The binder covers a largely hydrophobic patch on an aryl-alcohol dehydrogenase-like predicted oxidoreductase from Sphingopyxis panaciterrulae, where a β-strand with a free edge runs beside a helix. The structures here are models, and whether a mutation helps, harms or leaves binding alone is computed, not measured.

Target sequence: MPAWVVSRAQTFADLRGLVPITAMQLEYSLVQRSIEREHLPLSRAHNIGVMAWSPLAGGILTGKYTRGGSGNGTKRMDSMQLQPLDERNRRIAGALDAIADSLGATSGQVALAWMMSRGVIPIVGATNPEQLSENLAATAIRLDEKTLAALDTESAFDAGHPYGMLEWDMPIALGYGGMFDQIDIPLFPGRR

Starting minibinder: MEEPKYKELKLSFKTPDGLRGLLVVQKSDDDEGFDDETIEEFVEIAVDLLSKLSATFTIEIIR

A model of the two together, with the target as the first chain:
């Protein structure tokens, strides 16, 4: 559902004293960050929980396709995979693998820790006790600001116009007439 | 006496510093479930790890 539709529905519920929307389930991961454009700012503005499906992108973010050699495109992806194993996503997964190795953690654990640090609730599957233990152990991982910045840089996506302009101080100042610091609204992607 | 196998375990949790997660444990095939020993192992793992983090959590077991 588009973010403007959710915003309209939540505003209507508030004005009419109806039960509010409490959560959204959306695709979100290091390889699919497009909900940062509008849905995440919306969730903060309206106190809506965000639950992410495919937080490990069908295995891309577990090192399953990238460990054992860069560019390992011979492995078959699972049939439920929504994100492609293209050059961009291999690069993101490889950067994640390197960071995870430096932390002594699995790639999947670091990806989950990144998502949880952003206030998003990962919906993670497991089929055996080892996977459950690994996924739960991600909750003990705390990524420092340098590591979070590195992950954000490696996984950066093009927010598109006008959101690219909203990240520049000069266009923002011109748009708000220098009043930007007086605005307390989490409208802009890439701002906390 | 042989008991029905369990289809799914849902684990929701919140740490004191505000991290939240939802873990769903299930078999991919509809002709196989988890036996009691496997479910007990999942519960032990969840309780051990989340208690060490002082998390609040719920565990839902589905037949």
């Amino acid at each position: 559902m588009p973010a403007w539709v959710v915003s309209r529905a939540q505003t209507f519920a508030d004005l009419r004293g109806l039960v509010p929307i409490t959560a959204m389930q959306l695709e979100y991961s290091l390889v699919q960050r497009s909900i940062e454009r509008e849905h995440l700012p919306l969730s903060r503005a309206h106190n809506i929980g965000v639950m992410a499906w495919s937080p490990l992108a069908g295995g891309i973010l577990t090192g399953k396709y990238t460990r054992g050699g860069s560019g390992n495109g011979t492995k078959r992806m699972d049939s439920m995979q929504l994100q492609p194993l293209d050059e961009r996503n291999r690069r993101i997964a490889g950067a994640l693998d390197a960071i995870a190795d430096s932390l002594g953690a699995t790639s999947g654990q670091v990806a989950l820790a990144w998502m949880m640090s952003r206030g998003v609730i990962p919906i993670v599957g497991a089929t055996n006790p080892e996977q459950l233990s690994e996924n739960l152990a991600a909750t003990a991982i705390r990524l420092d600001e340098k590591t979070l910045a590195a992950l954000d840089t490696e996984s950066a996506f093009d927010a598109g116009h006008p959101y690219g302009m909203l990240e520049w101080d000069m266009p923002i100042a011109l748009g708000y007439g220098g009043m930007f610091d007086q605005i307390d609204i989490p409208l802009f992607p890439g701002r906390r | 006496m042989e008991e029905p196998k369990y289809k799914e375990l849902k684990l929701s949790f919140k740490t004191p510093d505000g991290l939240r997660g939802l873990l769903v444990v299930q078999k991919s095939d509809d002709d196989e479930g988890f036996d009691d020993e496997t479910i007990e192992e999942f519960v032990e793992i969840a309780v051990d790890l989340l208690s060490k983090l002082s998390a609040t959590f719920t565990i839902e077991i589905i037949r």

The binder has 63 residues, so every number above 100 belongs to the target. Its second strand pairs with the target backbone at Pro122, Val124 and Ala126, while its helix lies along the surface from Pro129 to Ala140. Each variant is compared with the parent sequence, the best design so far, and its mutations are kept only if it ranks better.

Phe13Asp/Gln26Lys/Ile45Val/Leu50Pro is predicted to diminish binding. No reliable pose emerges. In the parent sequence, Phe13 and Leu50 both cover Leu136, so a charge at one and a helix-breaking proline at the other are plausible culprits, though the four mutations cannot be separated.

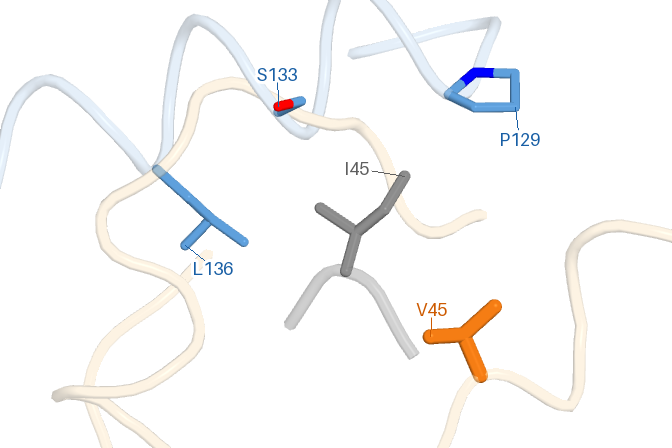
Ile45Val laid onto the parent pose near Pro129, Ser133 and Leu136, with the old side chain gray, the new one orange and target residues blue. These views use one predicted model apiece and draw its polar contacts as dashes; the discussion ignores those that don't recur across predictions.

Ala46Glu ranks worse. This helix alanine just grazes Leu136, and with glutamate the binder cannot be placed with confidence. There is probably little room for a longer, charged side chain against that leucine.

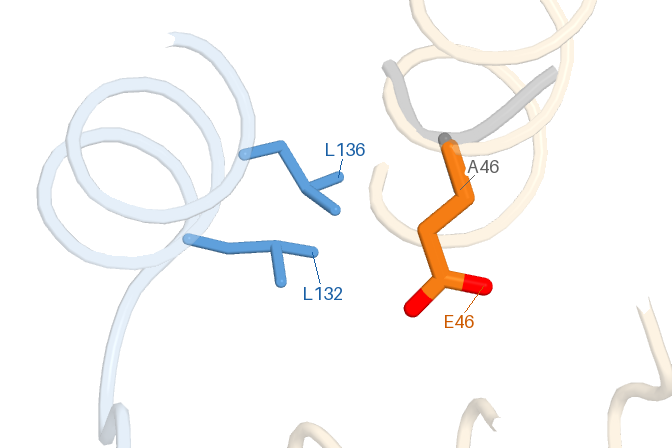
Ala46Glu beside target Leu132 and Leu136.

Leu19Phe/Leu22Met, on the second strand, is predicted to be neutral. Phe19 retains the contacts with Met116 and Arg142 and adds Ser117. Met22 trades Ile123 for the target's Met51 while preserving the backbone pairing, which may be what matters there.

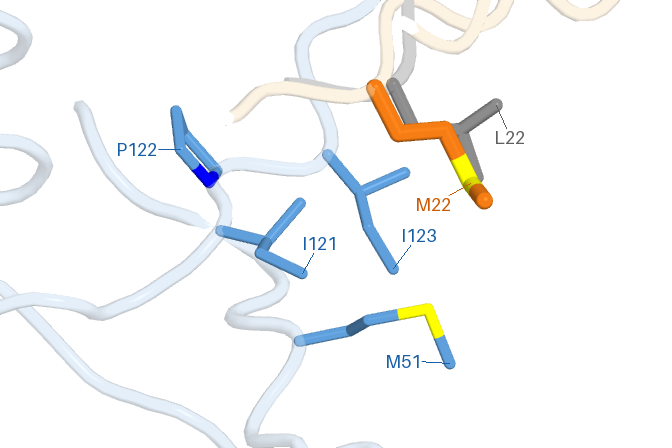
Leu22Met among target Met51, Ile121, Pro122 and Ile123.

Gly21Asn/Glu41Ile/Phe42Val/Leu49Pro ranks far worse and yields no trustworthy pose. Three of these sites form part of the helix's contact face: Glu41 and Phe42 rest on Pro129, and Leu49 on Ser133 and Leu136. Proline may distort that helix, although any of the mutations could contribute.

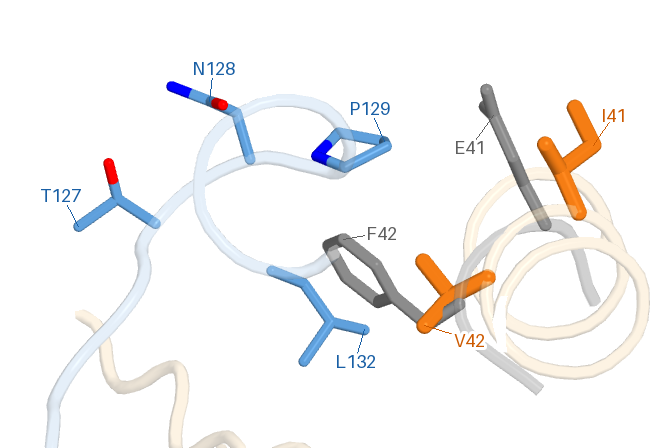
Phe42Val and Glu41Ile superimposed on the parent pose near Asn128, Pro129 and Leu132.

Leu22Val/Leu23Arg/Phe34Met/Glu41Asp is predicted to impair binding severely. The docking becomes uncertain. Leu23 normally sits against Leu132, Asn135 and Leu136, and burying arginine there would likely be costly, but that mutation is not tested alone.

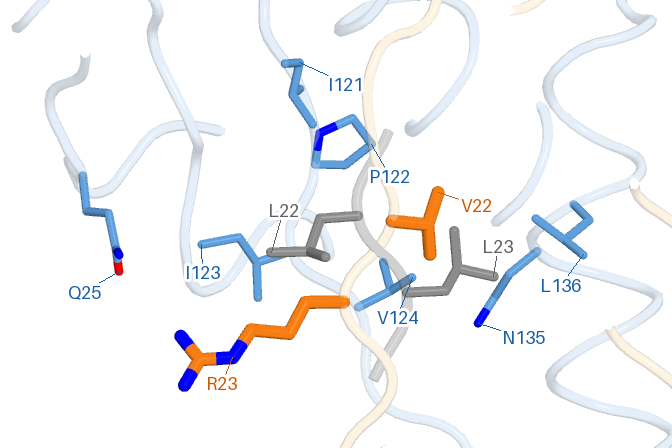
Leu23Arg and Leu22Val with target Pro122, Ile123, Val124, Asn135 and Leu136.

Leu23Tyr is predicted to boost binding greatly, and this variant becomes the parent sequence. Tyrosine keeps leucine's contacts, extends to Val124 and hydrogen-bonds to the backbone of Asn135. The ring appears to fill the space between the target's strand and helix, with a polar partner waiting for its hydroxyl.

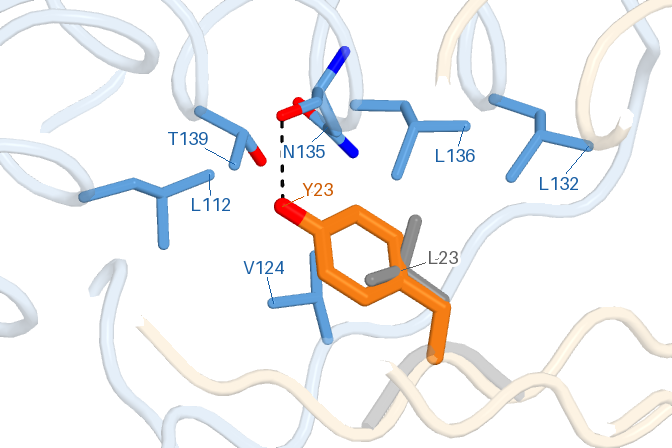
Leu23Tyr surrounded by target Val124, Leu132, Asn135 and Leu136.

With Leu19Gln, the ranking is essentially unchanged. Glutamine lies against Met116 and Arg142 as leucine does, and adds a hydrogen bond to Arg142. That bond may only repay the cost of taking water away from the amide.

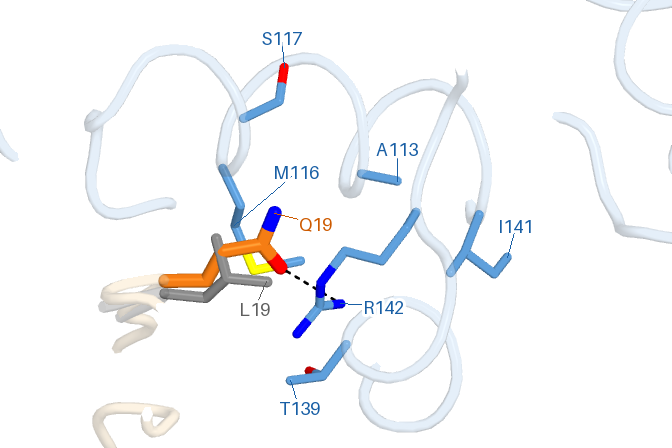
Leu19Gln near target Met116 and Arg142.

Phe42Thr is predicted to be deleterious. Phenylalanine spans Asn128, Pro129 and Leu132, whereas threonine reaches only Pro129. Nearby, binder Ile45 loses Pro129 and Leu132, and Glu41 approaches the like-charged Glu130. New contacts from binder Phe34 and Thr38 apparently fail to replace the lost hydrophobic cover.

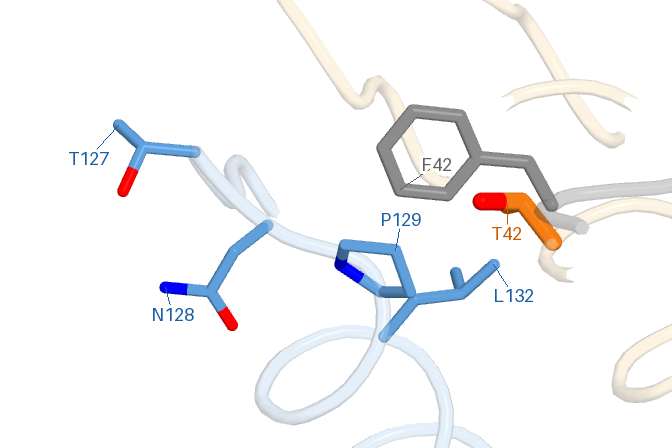
Phe42Thr facing target Asn128, Pro129 and Leu132.

Leu19Arg/Ser28Ala ranks better, and both mutations are carried forward. Arg19 still lies on Met116 and Arg142 and now hydrogen-bonds to the backbone of Thr139 and Ile141, which seems to outweigh the nearby positive charge of Arg142. Loop position 28 only brushes Thr127 before and after, so arginine is the likelier contributor, though this is unproven.

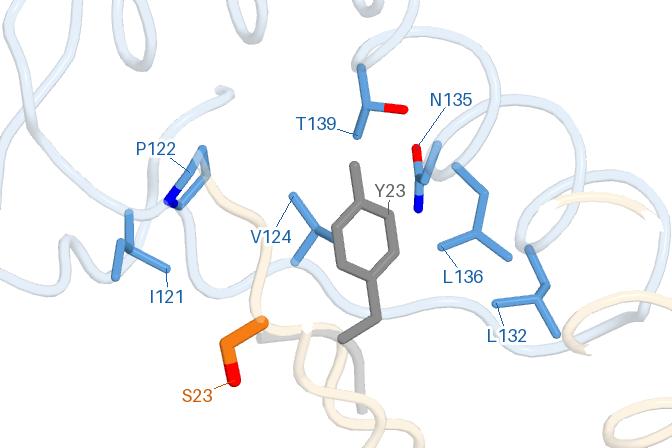
Leu19Arg with target Met116, Thr139, Ile141 and Arg142.

A large drop in binding is predicted for Tyr23Phe/Val25Ala/Gln26Tyr/Leu50Asn. Phe23 keeps the ring contacts but cannot make the bond to Asn135. Ala25 gives up Leu132 and scarcely reaches Ala126, and Asn50 lets go of Leu136, while Tyr26 maintains the strand pairing. Several losses probably add up.

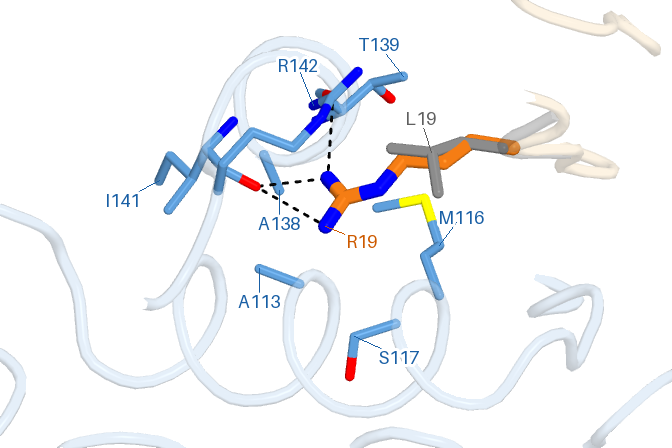

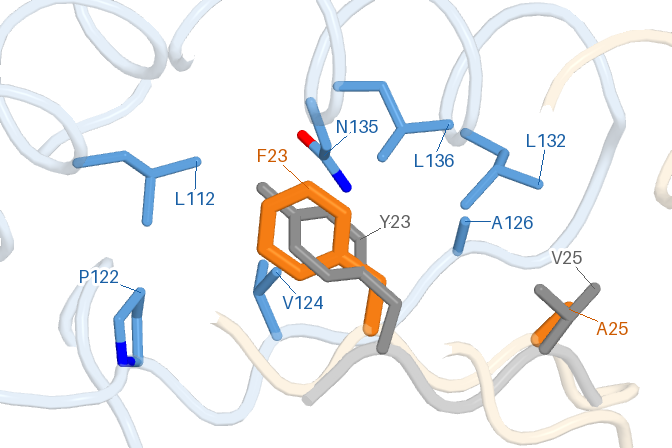

Val24Ile/Gln26Arg/Glu37Ala/Phe42Leu is predicted to improve binding and becomes the parent sequence. Positions 24 and 26 keep their backbone bonds, and position 37 has no lasting target contact in either form. Leu42 loses Asn128 but holds Pro129 and Leu132, while binder Thr38 gains Pro129 and Leu49 gains Ala137. The helix may sit more snugly, but the contacts single out no one mutation.

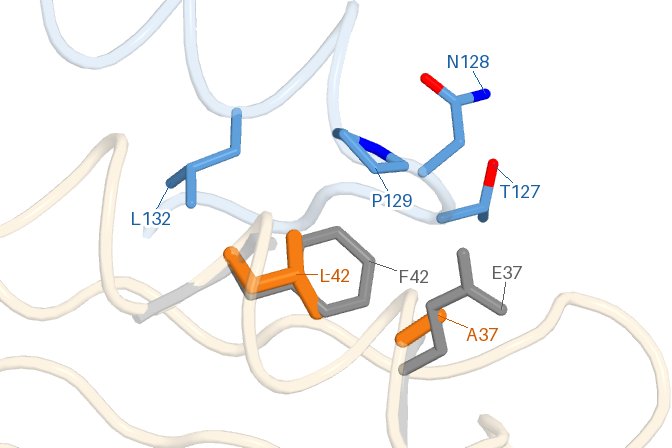
Phe42Leu and Glu37Ala with target Asn128, Pro129 and Leu132.

Phe13Ala/Tyr23Phe/Lys27Glu/Ala46Leu ranks much worse. Ala13, on the first strand, no longer covers Leu136, and Phe23 loses both the Asn135 hydrogen bond and its contact with Leu132. Leu46 reaches Leu132, but binder Leu42 leaves it, and Thr38 and Glu41 lift off Pro129, as though the added bulk props the helix away.

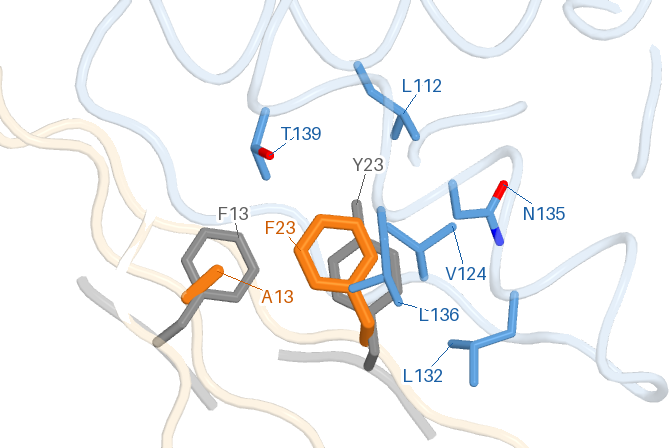
Tyr23Phe and Phe13Ala near target Val124, Asn135, Leu136 and Thr139.

Arg19Ser/Leu42Tyr is predicted to be strongly deleterious. Serine keeps only Met116, losing Arg142 and the backbone bonds to Thr139 and Ile141. Tyr42 adds Asn128 and a bond to the Thr127 backbone, although binder Thr38 loses Pro129. Shortening residue 19 is the more evident cost, but tyrosine may share the blame.

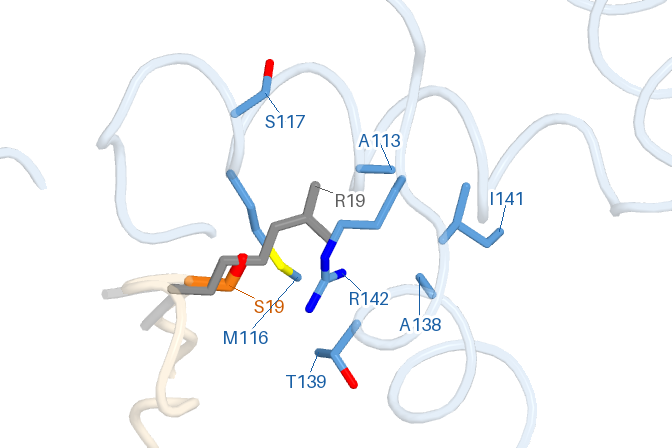
Arg19Ser beside target Met116, Thr139, Ile141 and Arg142.

Ile24Leu leaves predicted binding about where it is. Leucine picks up Ile123 and retains the bonds to Val124 and Ala126. These come from the main chain, which probably explains the tolerance.

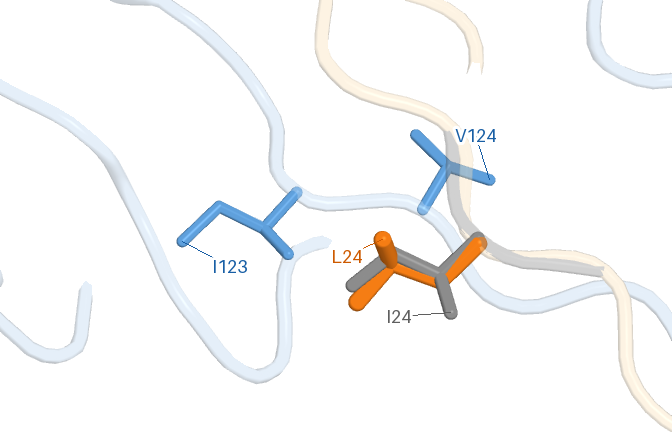
Ile24Leu alongside target Ile123 and Val124.

Gly21Asp/Val25Phe is predicted to diminish binding sharply, and the model finds no dependable pose. Gly21 lies close to Ile121 and Pro122, and Val25 fits against Ala126 and Leu132. Enlarging either could push the paired strands apart.

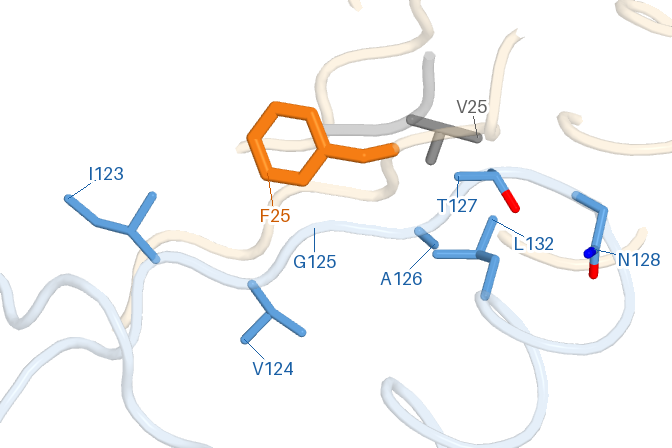
Val25Phe laid onto the parent pose near Gly125, Ala126 and Leu132.

Arg26Lys ranks level with the parent sequence. Binder Leu49 slips off Ala137, but the positive charge and the backbone bond to Ala126 both survive this conservative exchange.

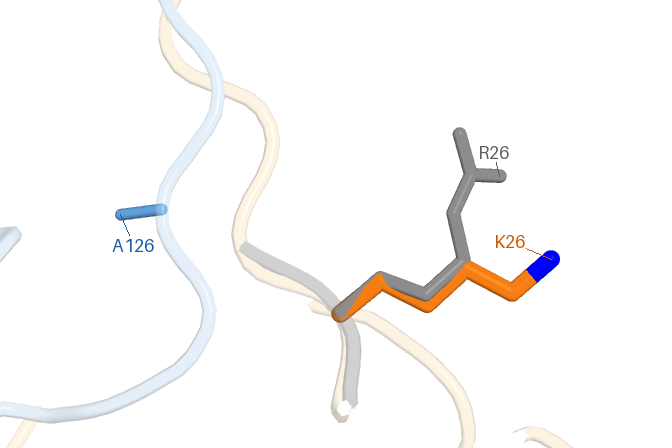
Arg26Lys next to target Ala126.

Thr15Ser/Gly21Glu/Tyr23Val/Ile45Leu ranks far worse. The binder shifts, and Val23 takes up the pairing with Pro122 and Val124 that belongs to Leu22 in the parent sequence, suggesting a slip in strand register. Glu21 meets Ile121, and Arg19 loses Met116 and its hydrogen bonds, a role binder Arg20 only partly assumes. Removing the tyrosine anchor may free the strand, though the other mutations could contribute.

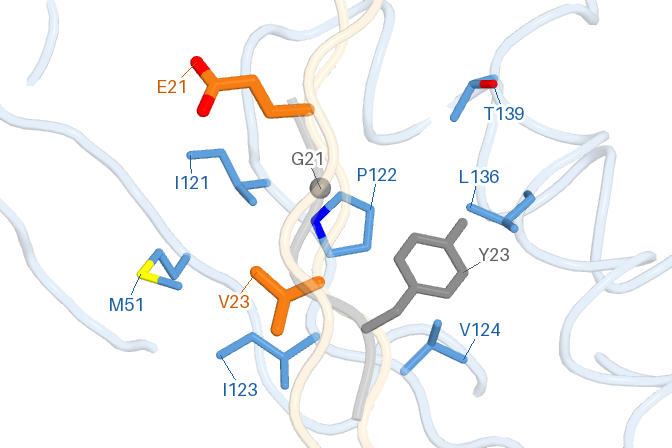
Tyr23Val and Gly21Glu with target Ile121, Pro122, Ile123 and Val124.

The best design overall carries Leu19Arg/Leu23Tyr/Val24Ile/Gln26Arg/Ser28Ala/Glu37Ala/Phe42Leu. It ranks far better than the start, and its interface is predicted with confidence.

Final sequence: MEEPKYKELKLSFKTPDGRRGLYIVRKADDDEGFDDATIEELVEIAVDLLSKLSATFTIEIIR

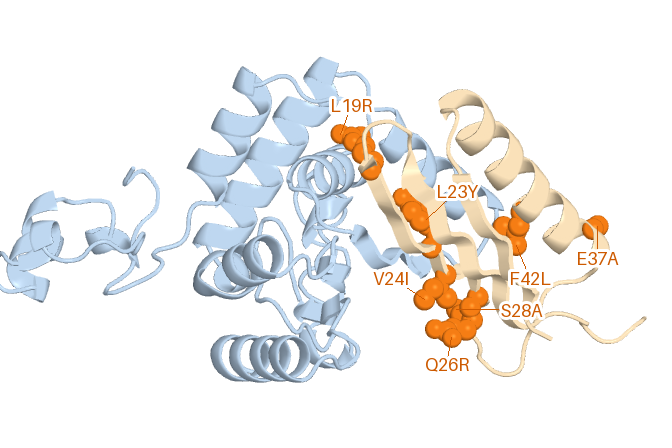
The final complex, with the target pale blue, the binder pale orange and side chains that differ from the start as orange spheres.

The predictions favor a binder that pairs with the target's strand through the backbone of positions 22, 24 and 26, where conservative exchanges are tolerated. The clearest side-chain preference is tyrosine at 23, combining hydrophobic burial with a hydrogen bond to Asn135. Position 19 accepts several larger side chains, and arginine, which reaches the Thr139 and Ile141 backbone, appears best. Position 42 suits leucine or phenylalanine over Pro129 and Leu132, while binder Phe13, Val25, Ile45, Leu49 and Leu50 complete the nonpolar cover of Leu132 and Leu136.

Single mutations argue against glutamate at 46 and threonine at 42. With less certainty, since they come in combinations, the predictions also disfavor proline in the helix, replacing Gly21, resizing Val25, serine at 19, and small or charged residues at 13 and 23.